# Side-chain variation at a nanobody–transposase interface

The starting design is a 126-residue nanobody that lies against a bacterial transposase, on a surface made mostly of β-strands. All structures and binding effects described here are inferred by computation, not observed in an experiment.

Target sequence: MIGPSGNVRVYLACGVTDMRRGIDGLSALVETVVKEAPGSGAIFGFRGKRADRIKLLWWDGQGFCLFYKILERGYFPWPTAKEGVAHLTQAQLSMLVEGIDWRRPAWTSAPARTG

Starting nanobody: EVQLVESGGGLVQPGGSLRLSCAASGRTLSRSVMAWYRQAPGKGRELVAGISSGGSTKYADSVKGRFTISRDNAKNTLYLQMNSLRPEDTAVYYCAASSTRVFGDNPFFEEIFDYWGQGTLVTVSS

Backbone model:
């Protein structure tokens, strides 16, 4: 996983984010929407109207880091709330960045079993 | 304040070579993604070559095998070696850099670049 190690808190900004914002603009959203310090070391996730791309922002002790990914197929599942924040575990973040529905993961430990 | 200053452009004959330089000041960009873009008259700006935070490179198909991007972190400078130049390479060439480390499969989208130079003109003509 790219990002700080350990017990890192993960926040997603619910709703649609203007993805043309630079780092300063996204940092402002961390303060105003997520209500966290952008430099806390937590990972902050954003998705715009186009669901095929994601930005994750975090401070690594030396500077801001950005993870930016565009899926060739599929979409990044996002919280259904239109505003506010969602908290993810590290496992949920790992699913999210692969375009897997972190809200309803496959629950079986073997492939193909659901239910 | 971060500034990017391109140099090395000019008039060159087809088949010739030029080396573009982009000197960065204001902060070290060793963690940044950096790239060269170009814009021909009446056309949109397009990626020519990029170098990721980790050193991986990407080239536009039209320049593969002819152009080489490199950077010298000690001098905080990005380079573009352009060989076998063609008239269609005529454009203003821009240096671009992100403000931060960028991870991901495709880090060379224009929206990741926070800093842009003023451009240097390359004209390939007899």
């Amino acid at each position: 996983m790219i990002g700080p190690s350990g017990n890192v808190r993960v926040y997603l900004a619910c709703g649609v984010t203007d993805m043309r914002r630079g780092i300063d603009g996204l940092s402002a959203l961390v303060e105003t929407v997520v209500k966290e310090a952008p430099g806390s070391g937590a990972i902050f996730g954003f998705r715009g109207k186009r669901a095929d791309r994601i930005k994750l922002l975090w401070w690594d002790g030396q500077g801001f880091c950005l993870f930016y990914k565009i899926l060739e197929r599929g979409y990044f599942p996002w919280p259904t709330a239109k505003e506010g924040v969602a908290h993810l575990t590290q496992a949920q973040l790992s699913m999210l960045v692969e375009g897997i529905d972190w809200r309803r993961p496959a629950w079986t430990s073997a492939p193909a079993r659901t239910g | 304040e971060v500034q990017l200053v391109e140099s090395g452009g000019g008039l060159v004959q087809p088949g010739g070579s030029l080396r573009l330089s982009c000197a960065a000041s204001g902060r070290t960009l060793s963690r940044s993604v950096m790239a060269w873009y170009r814009q021909a008259p009446g056309k949109g700006r397009e990626l020519v070559a990029g170098i990721s935070s980790g050193g991986s490179t990407k080239y536009a198909d039209s320049v593969k095998g002819r152009f080489t991007i490199s950077r010298d972190n000690a001098k905080n400078t990005l380079y573009l070696q352009m060989n076998s130049l063609r008239p269609e390479d005529t454009a203003v060439y821009y240096c671009a850099a992100s403000s931060t480390r960028v991870f991901g499969d495709n880090p060379f989208f224009e929206e990741i670049f926070d800093y842009w130079g003023q451009g240097t003109l390359v004209t390939v003509s007899s």

Numbering is sequential along each chain and follows no antibody scheme. The binder's CDR3 supplies most of the interface. Its R101 and F103 pair their backbones with the target strand carrying L66 and Y68, while the F103 ring rests on target W58, C65 and F67. Binder F109, E111 and I112 gather around target Y68. Salt bridges join binder E111 to target R53, and R31 in CDR1 to target D60.

Each round mutates the parent, meaning the best design so far, and is judged against it.

## Round 1: F103->I and E111->D

The variant ranks worse and is set aside. In the parent, F103 covers target W58, C65 and F67, and E111 reaches target R53. Isoleucine removes the ring and aspartate shortens the reach, but the variant has no reliable placement to show which matters.

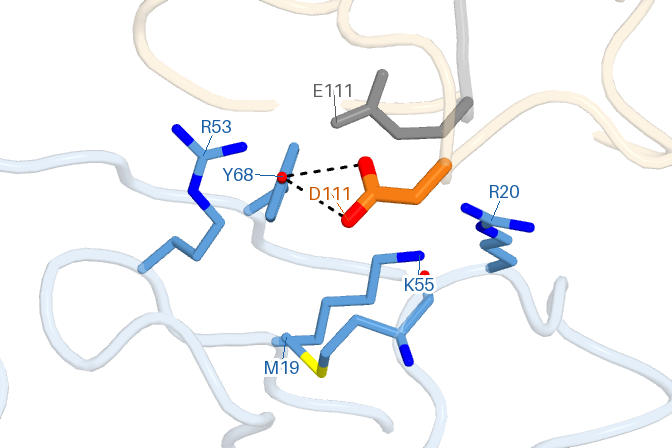
E111->D beside target R53, K55 and Y68, with the old side chain gray, the new one orange and target residues blue. Here and below, any dashes link polar atoms that lie close in one sampled model; the text counts only contacts that most of the models share.

## Round 2: S99->A and I112->V

This pair ranks better and becomes the parent. Binder residue 99 only grazes target I23 in either form. The smaller V112 keeps target Y68 and adds L66, perhaps fitting the strand more closely. The gain comes despite lost contacts, including hydrogen bonds from T100 and E111 to the target.

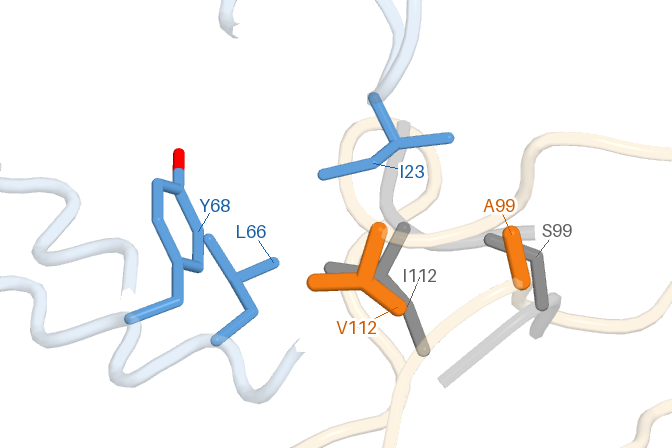
I112->V and S99->A with target I23, L66 and Y68.

## Round 3: D105->Q and E111->F

The predicted effect is strongly negative, so the parent stays. There, D105 merely brushes target K69, while E111 pairs with target R53. The mutations remove negative charge near basic residues and add a bulky ring, but the variant's position is too uncertain to assign a cause.

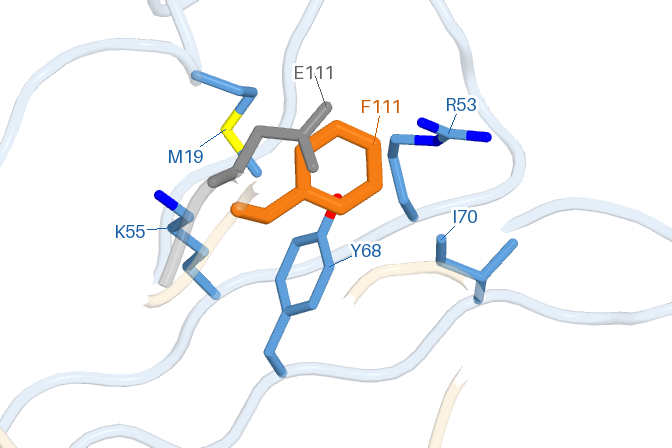
E111->F overlaid on the parent's pose, near target R53, K55 and Y68.

## Round 4: T100->A and F109->L

The variant is superior by the score, and both mutations carry forward. A100 touches target I23, F64 and C65 as threonine did, and L109 inherits the contacts with target Y68 and I70. Smaller nonpolar groups appear sufficient, although the unchanged partners do not explain the gain.

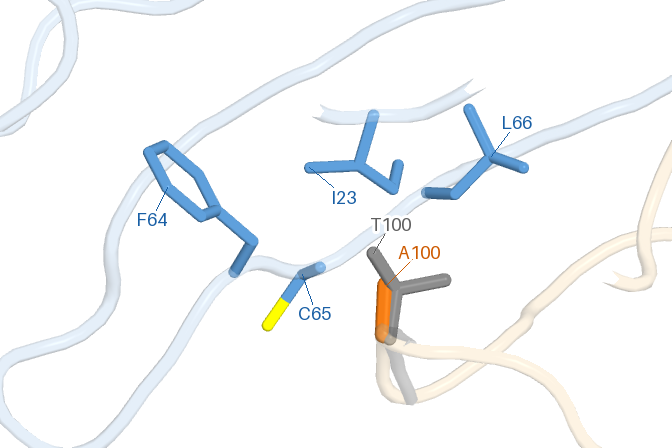
T100->A among target I23, F64, C65 and L66.

## Round 5: F103->L and D114->H

These mutations are expected to hurt considerably and are dropped. L103 preserves the backbone pairing and still meets target W58 and F67, but no longer C65. H114 gives up aspartate's hydrogen bond to the backbone of target I23 and only skims G22 and D24. Either loss could account for the decline.

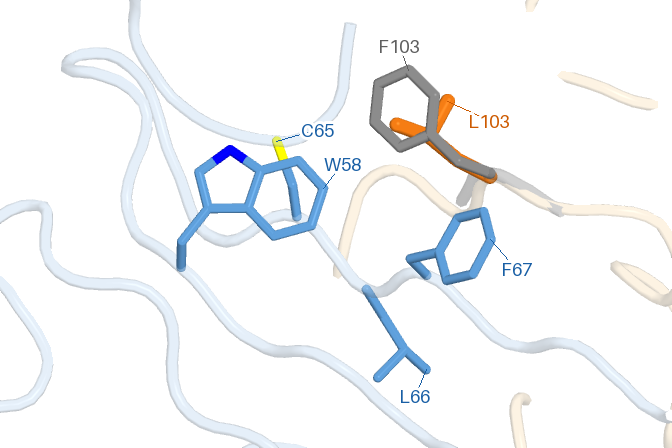
F103->L with target W58, C65, L66 and F67.

## Round 6: A99->G and G104->Y

The result ranks far below the parent, which is retained. A99 by now sits against target I23, and glycine lacks the methyl group for that contact. Y104 scarcely reaches target Y68, so its ring adds little packing, and it may restrict a backbone that glycine leaves flexible.

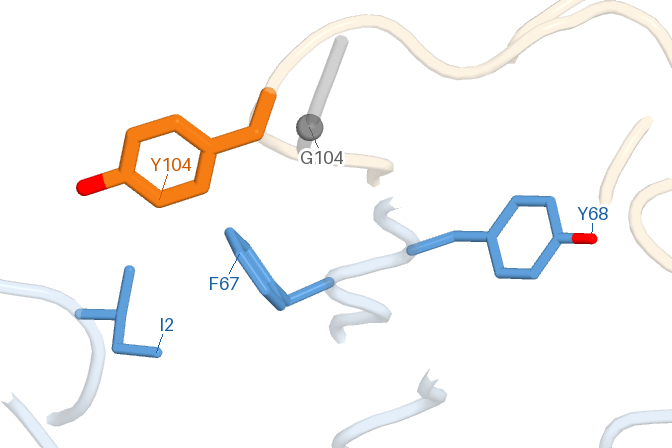
G104->Y near target I2, F67 and Y68.

## Round 7: R31->T and A99->S

This combination is far inferior by the score and is not kept. Parent R31 bridges to target D60 and leans on Q62, while A99 contacts target I23. The variant cannot be placed confidently. Since the starting design accommodates S99, suspicion falls more on the short, neutral T31, although neither mutation is isolated.

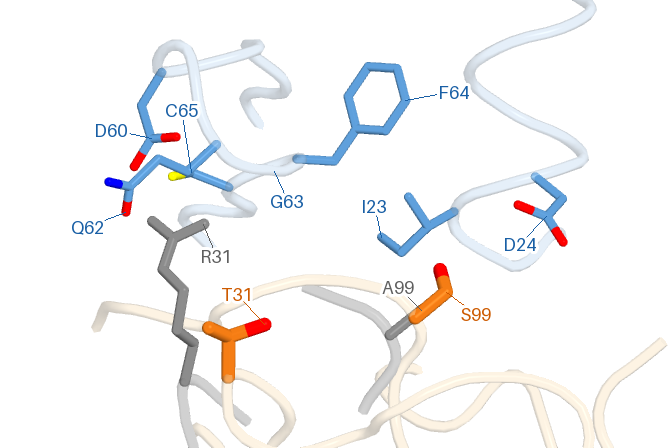
R31->T and A99->S with target I23, D60 and Q62.

## Round 8: E111->G

The predicted effect is positive, and G111 enters the parent. The salt bridge to target R53 disappears, while a backbone hydrogen bond to target K55 remains. The glutamate is therefore dispensable in the model, perhaps because its charge pairing does not repay the cost of desolvating and ordering it.

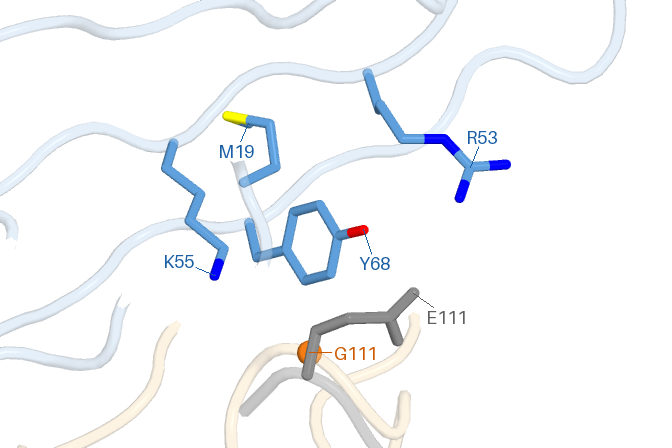
E111->G beside target M19, R53, K55 and Y68.

## Round 9: R101->L and V112->I

The pair ranks far worse, leaving the parent unchanged. R101 normally pairs with the backbones of target F64 and L66, and V112 lies on target L66 and Y68. No dependable arrangement emerges for the variant. Leucine could in principle make the same backbone bonds, so the contacts leave the large decline unexplained.

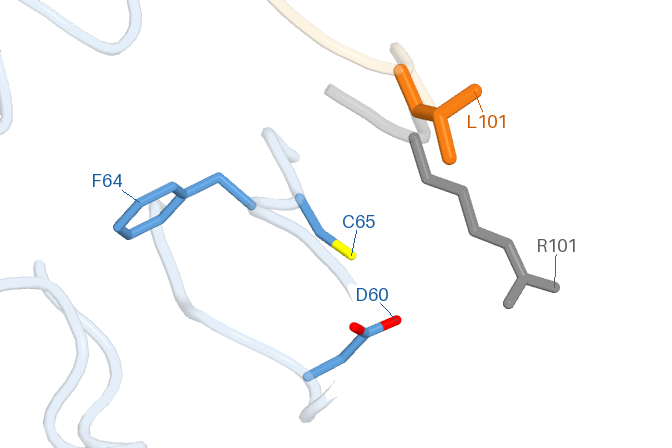
R101->L near target D60, F64 and C65.

## Round 10: L109->A and G111->Q

Together these mutations are expected to help, and both are adopted. A109 releases target I70 but keeps Y68. Q111 retains the backbone bond to target K55 and adds neutral packing against Y68. Nearby, binder D105 gains backbone pairing with target Y68, along with packing and a salt bridge to K69, suggesting that the loop settles differently.

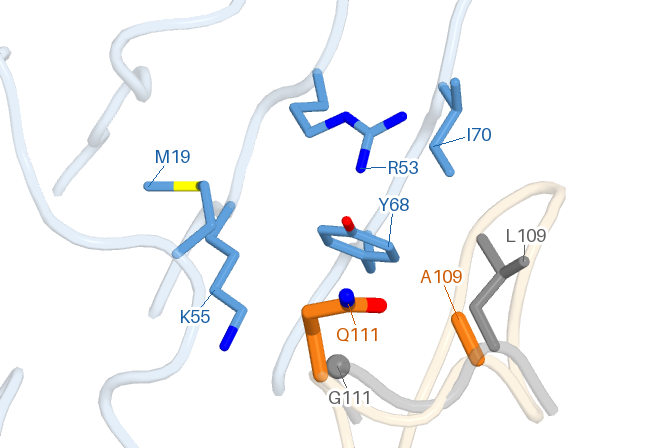
G111->Q and L109->A with target K55, Y68 and I70.

## Round 11: G104->I and D105->F

By the score the variant is greatly inferior, and it is discarded. Its placement is unresolved, but phenylalanine cannot reproduce the D105 salt bridge to target K69. Branched isoleucine may also strain the loop where G104 passes lightly over target F67 and Y68.

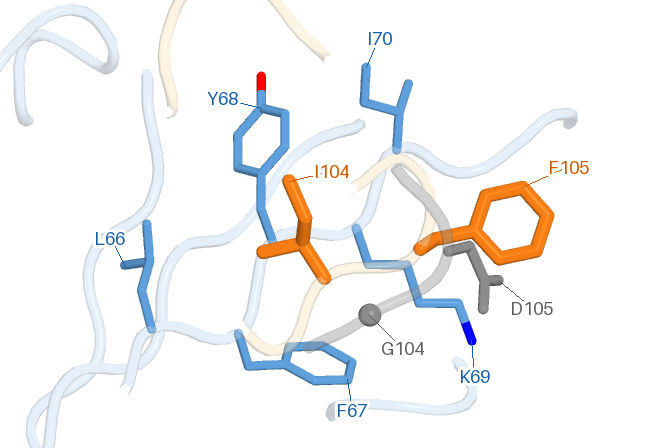
D105->F and G104->I overlaid on the parent's pose, along target L66 to I70.

## Round 12: A100->G and N106->T

The predicted effect is sharply negative, and neither mutation is retained. In the parent, A100 nestles against target I23, F64 and C65, while N106 packs and hydrogen-bonds at target Y68 and I70. The changes could loosen both ends of the paired segment, though no trustworthy complex is available to confirm this.

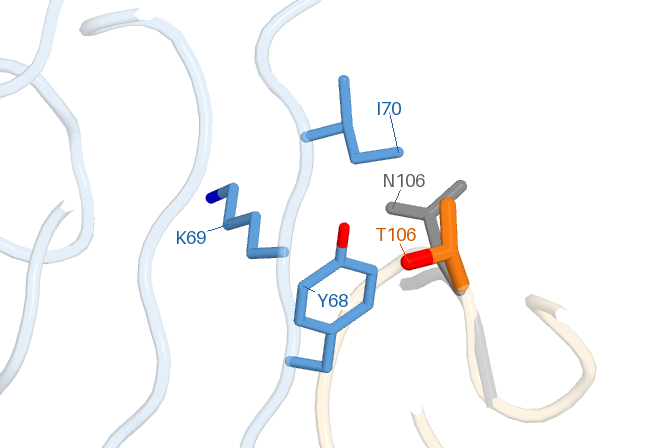
N106->T overlaid on the parent's pose, beside target Y68, K69 and I70.

## Round 13: N106->Y

This single mutation ranks worse, so asparagine stays. Tyrosine still lies against target Y68 and I70 but loses the hydrogen bonds to their backbones. Neighbouring D105 also loses its hold on target Y68 and K69. Asparagine seems to organise this stretch in a way that packing alone cannot.

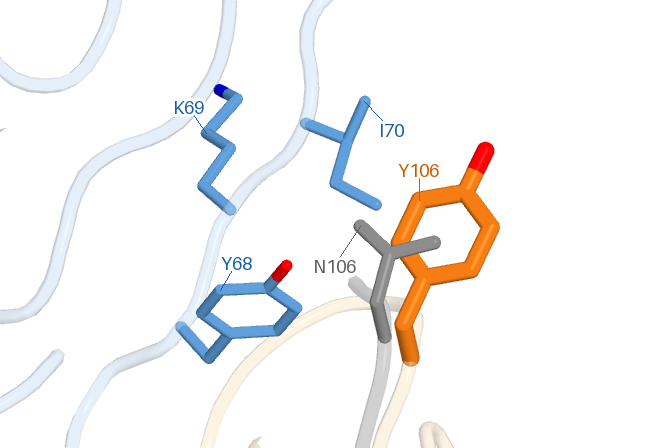
N106->Y with target Y68, K69 and I70.

## Round 14: G104->Y and D105->K

The variant falls far behind in rank and is rejected. Lysine puts a positive charge where D105 pairs with target K69, making repulsion plausible. Tyrosine again replaces the flexible G104, however, and without a credible pose the two effects cannot be separated.

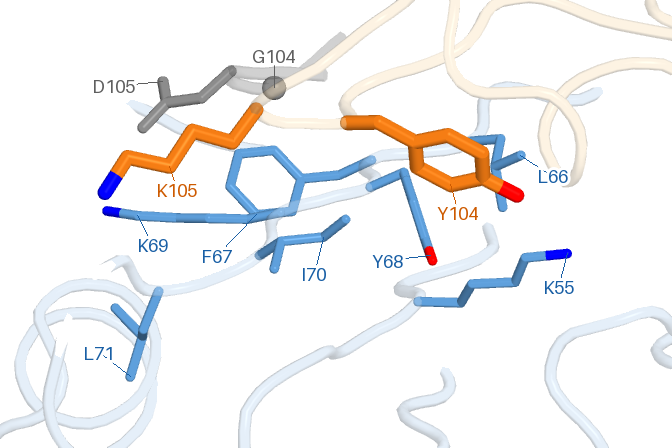
G104->Y and D105->K overlaid on the parent's pose, near target F67, Y68 and K69.

## Round 15: N106->G and A109->P

These changes are expected to hurt severely, and the parent stands. G106 keeps no consistent target contact, and D105 loses its backbone bond to target Y68, echoing round 13. P109 still touches target Y68, although its ring may constrain the loop.

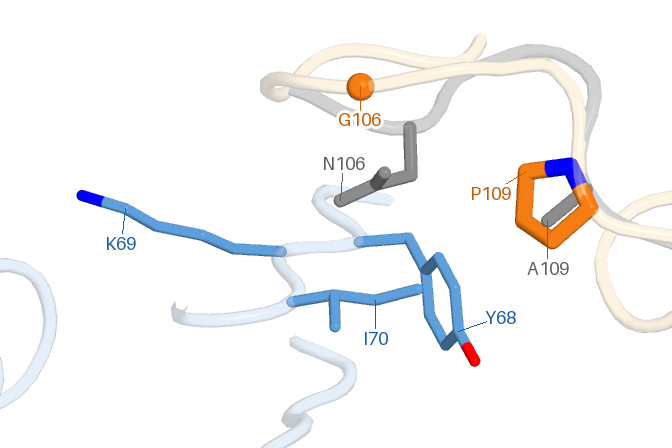
N106->G and A109->P beside target Y68, K69 and I70.

## Round 16: R101->G and V112->N

The pair ranks much worse and is not carried forward. The complex is poorly defined, so any reason is tentative. Glycine may slacken the backbone that pairs with target F64 and L66, while asparagine brings a polar amide to valine's nonpolar contact with target L66 and Y68.

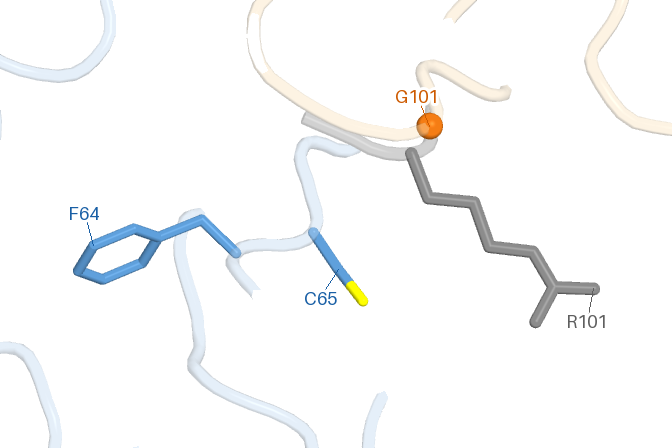
R101->G overlaid on the parent's pose, with target F64 and C65.

## Round 17: R101->N and Q111->R

The predicted effect is large and negative, and the parent is kept. The variant has no convincing placement. Asparagine may support strand pairing less well than R101, and arginine replaces the neutral Q111, which rests on target Y68, with a positive charge near target R53 and K55.

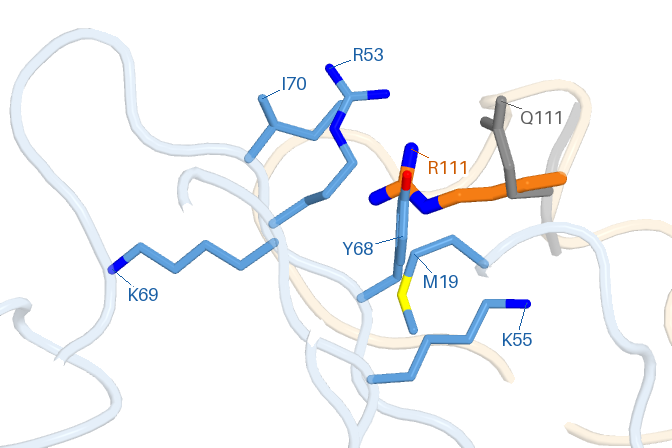
Q111->R overlaid on the parent's pose, near target R53, K55 and Y68.

## The resulting design and the target's preferences

The best design is the one from round 10. It ranks far better than the start and has a confidently predicted interface, differing by S99->A, T100->A, F109->A, E111->Q and I112->V.

Final nanobody: EVQLVESGGGLVQPGGSLRLSCAASGRTLSRSVMAWYRQAPGKGRELVAGISSGGSTKYADSVKGRFTISRDNAKNTLYLQMNSLRPEDTAVYYCAASAARVFGDNPFAEQVFDYWGQGTLVTVSS

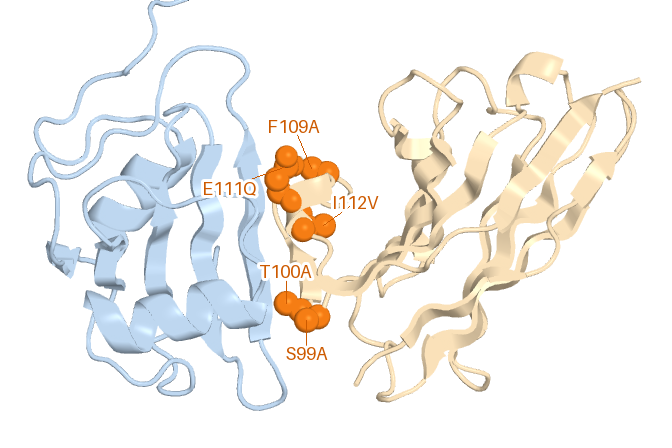
The whole final complex, with the target pale blue, the binder pale orange and side chains that differ from the start as orange spheres.

The predictions favor a CDR3 that pairs its backbone with the target strand from F64 to I70, through R101, F103, D105 and N106. They favor an aromatic ring at binder position 103, over target W58, C65 and F67, with compact nonpolar groups around it: alanine at 99, 100 and 109, and valine at 112. The preferred polar contacts are R31 with target D60, D105 with target K69, and N106 and D114 with the target backbone. Position 111 fares well with a neutral glycine or glutamine and needs no salt bridge.

The predictions disfavor bulk at binder position 104, glycine at 99 to 101, and replacement of R101, F103, D105 or N106. Only positions 106 and 111 are tested alone, so the other preferences remain inferences from paired mutations.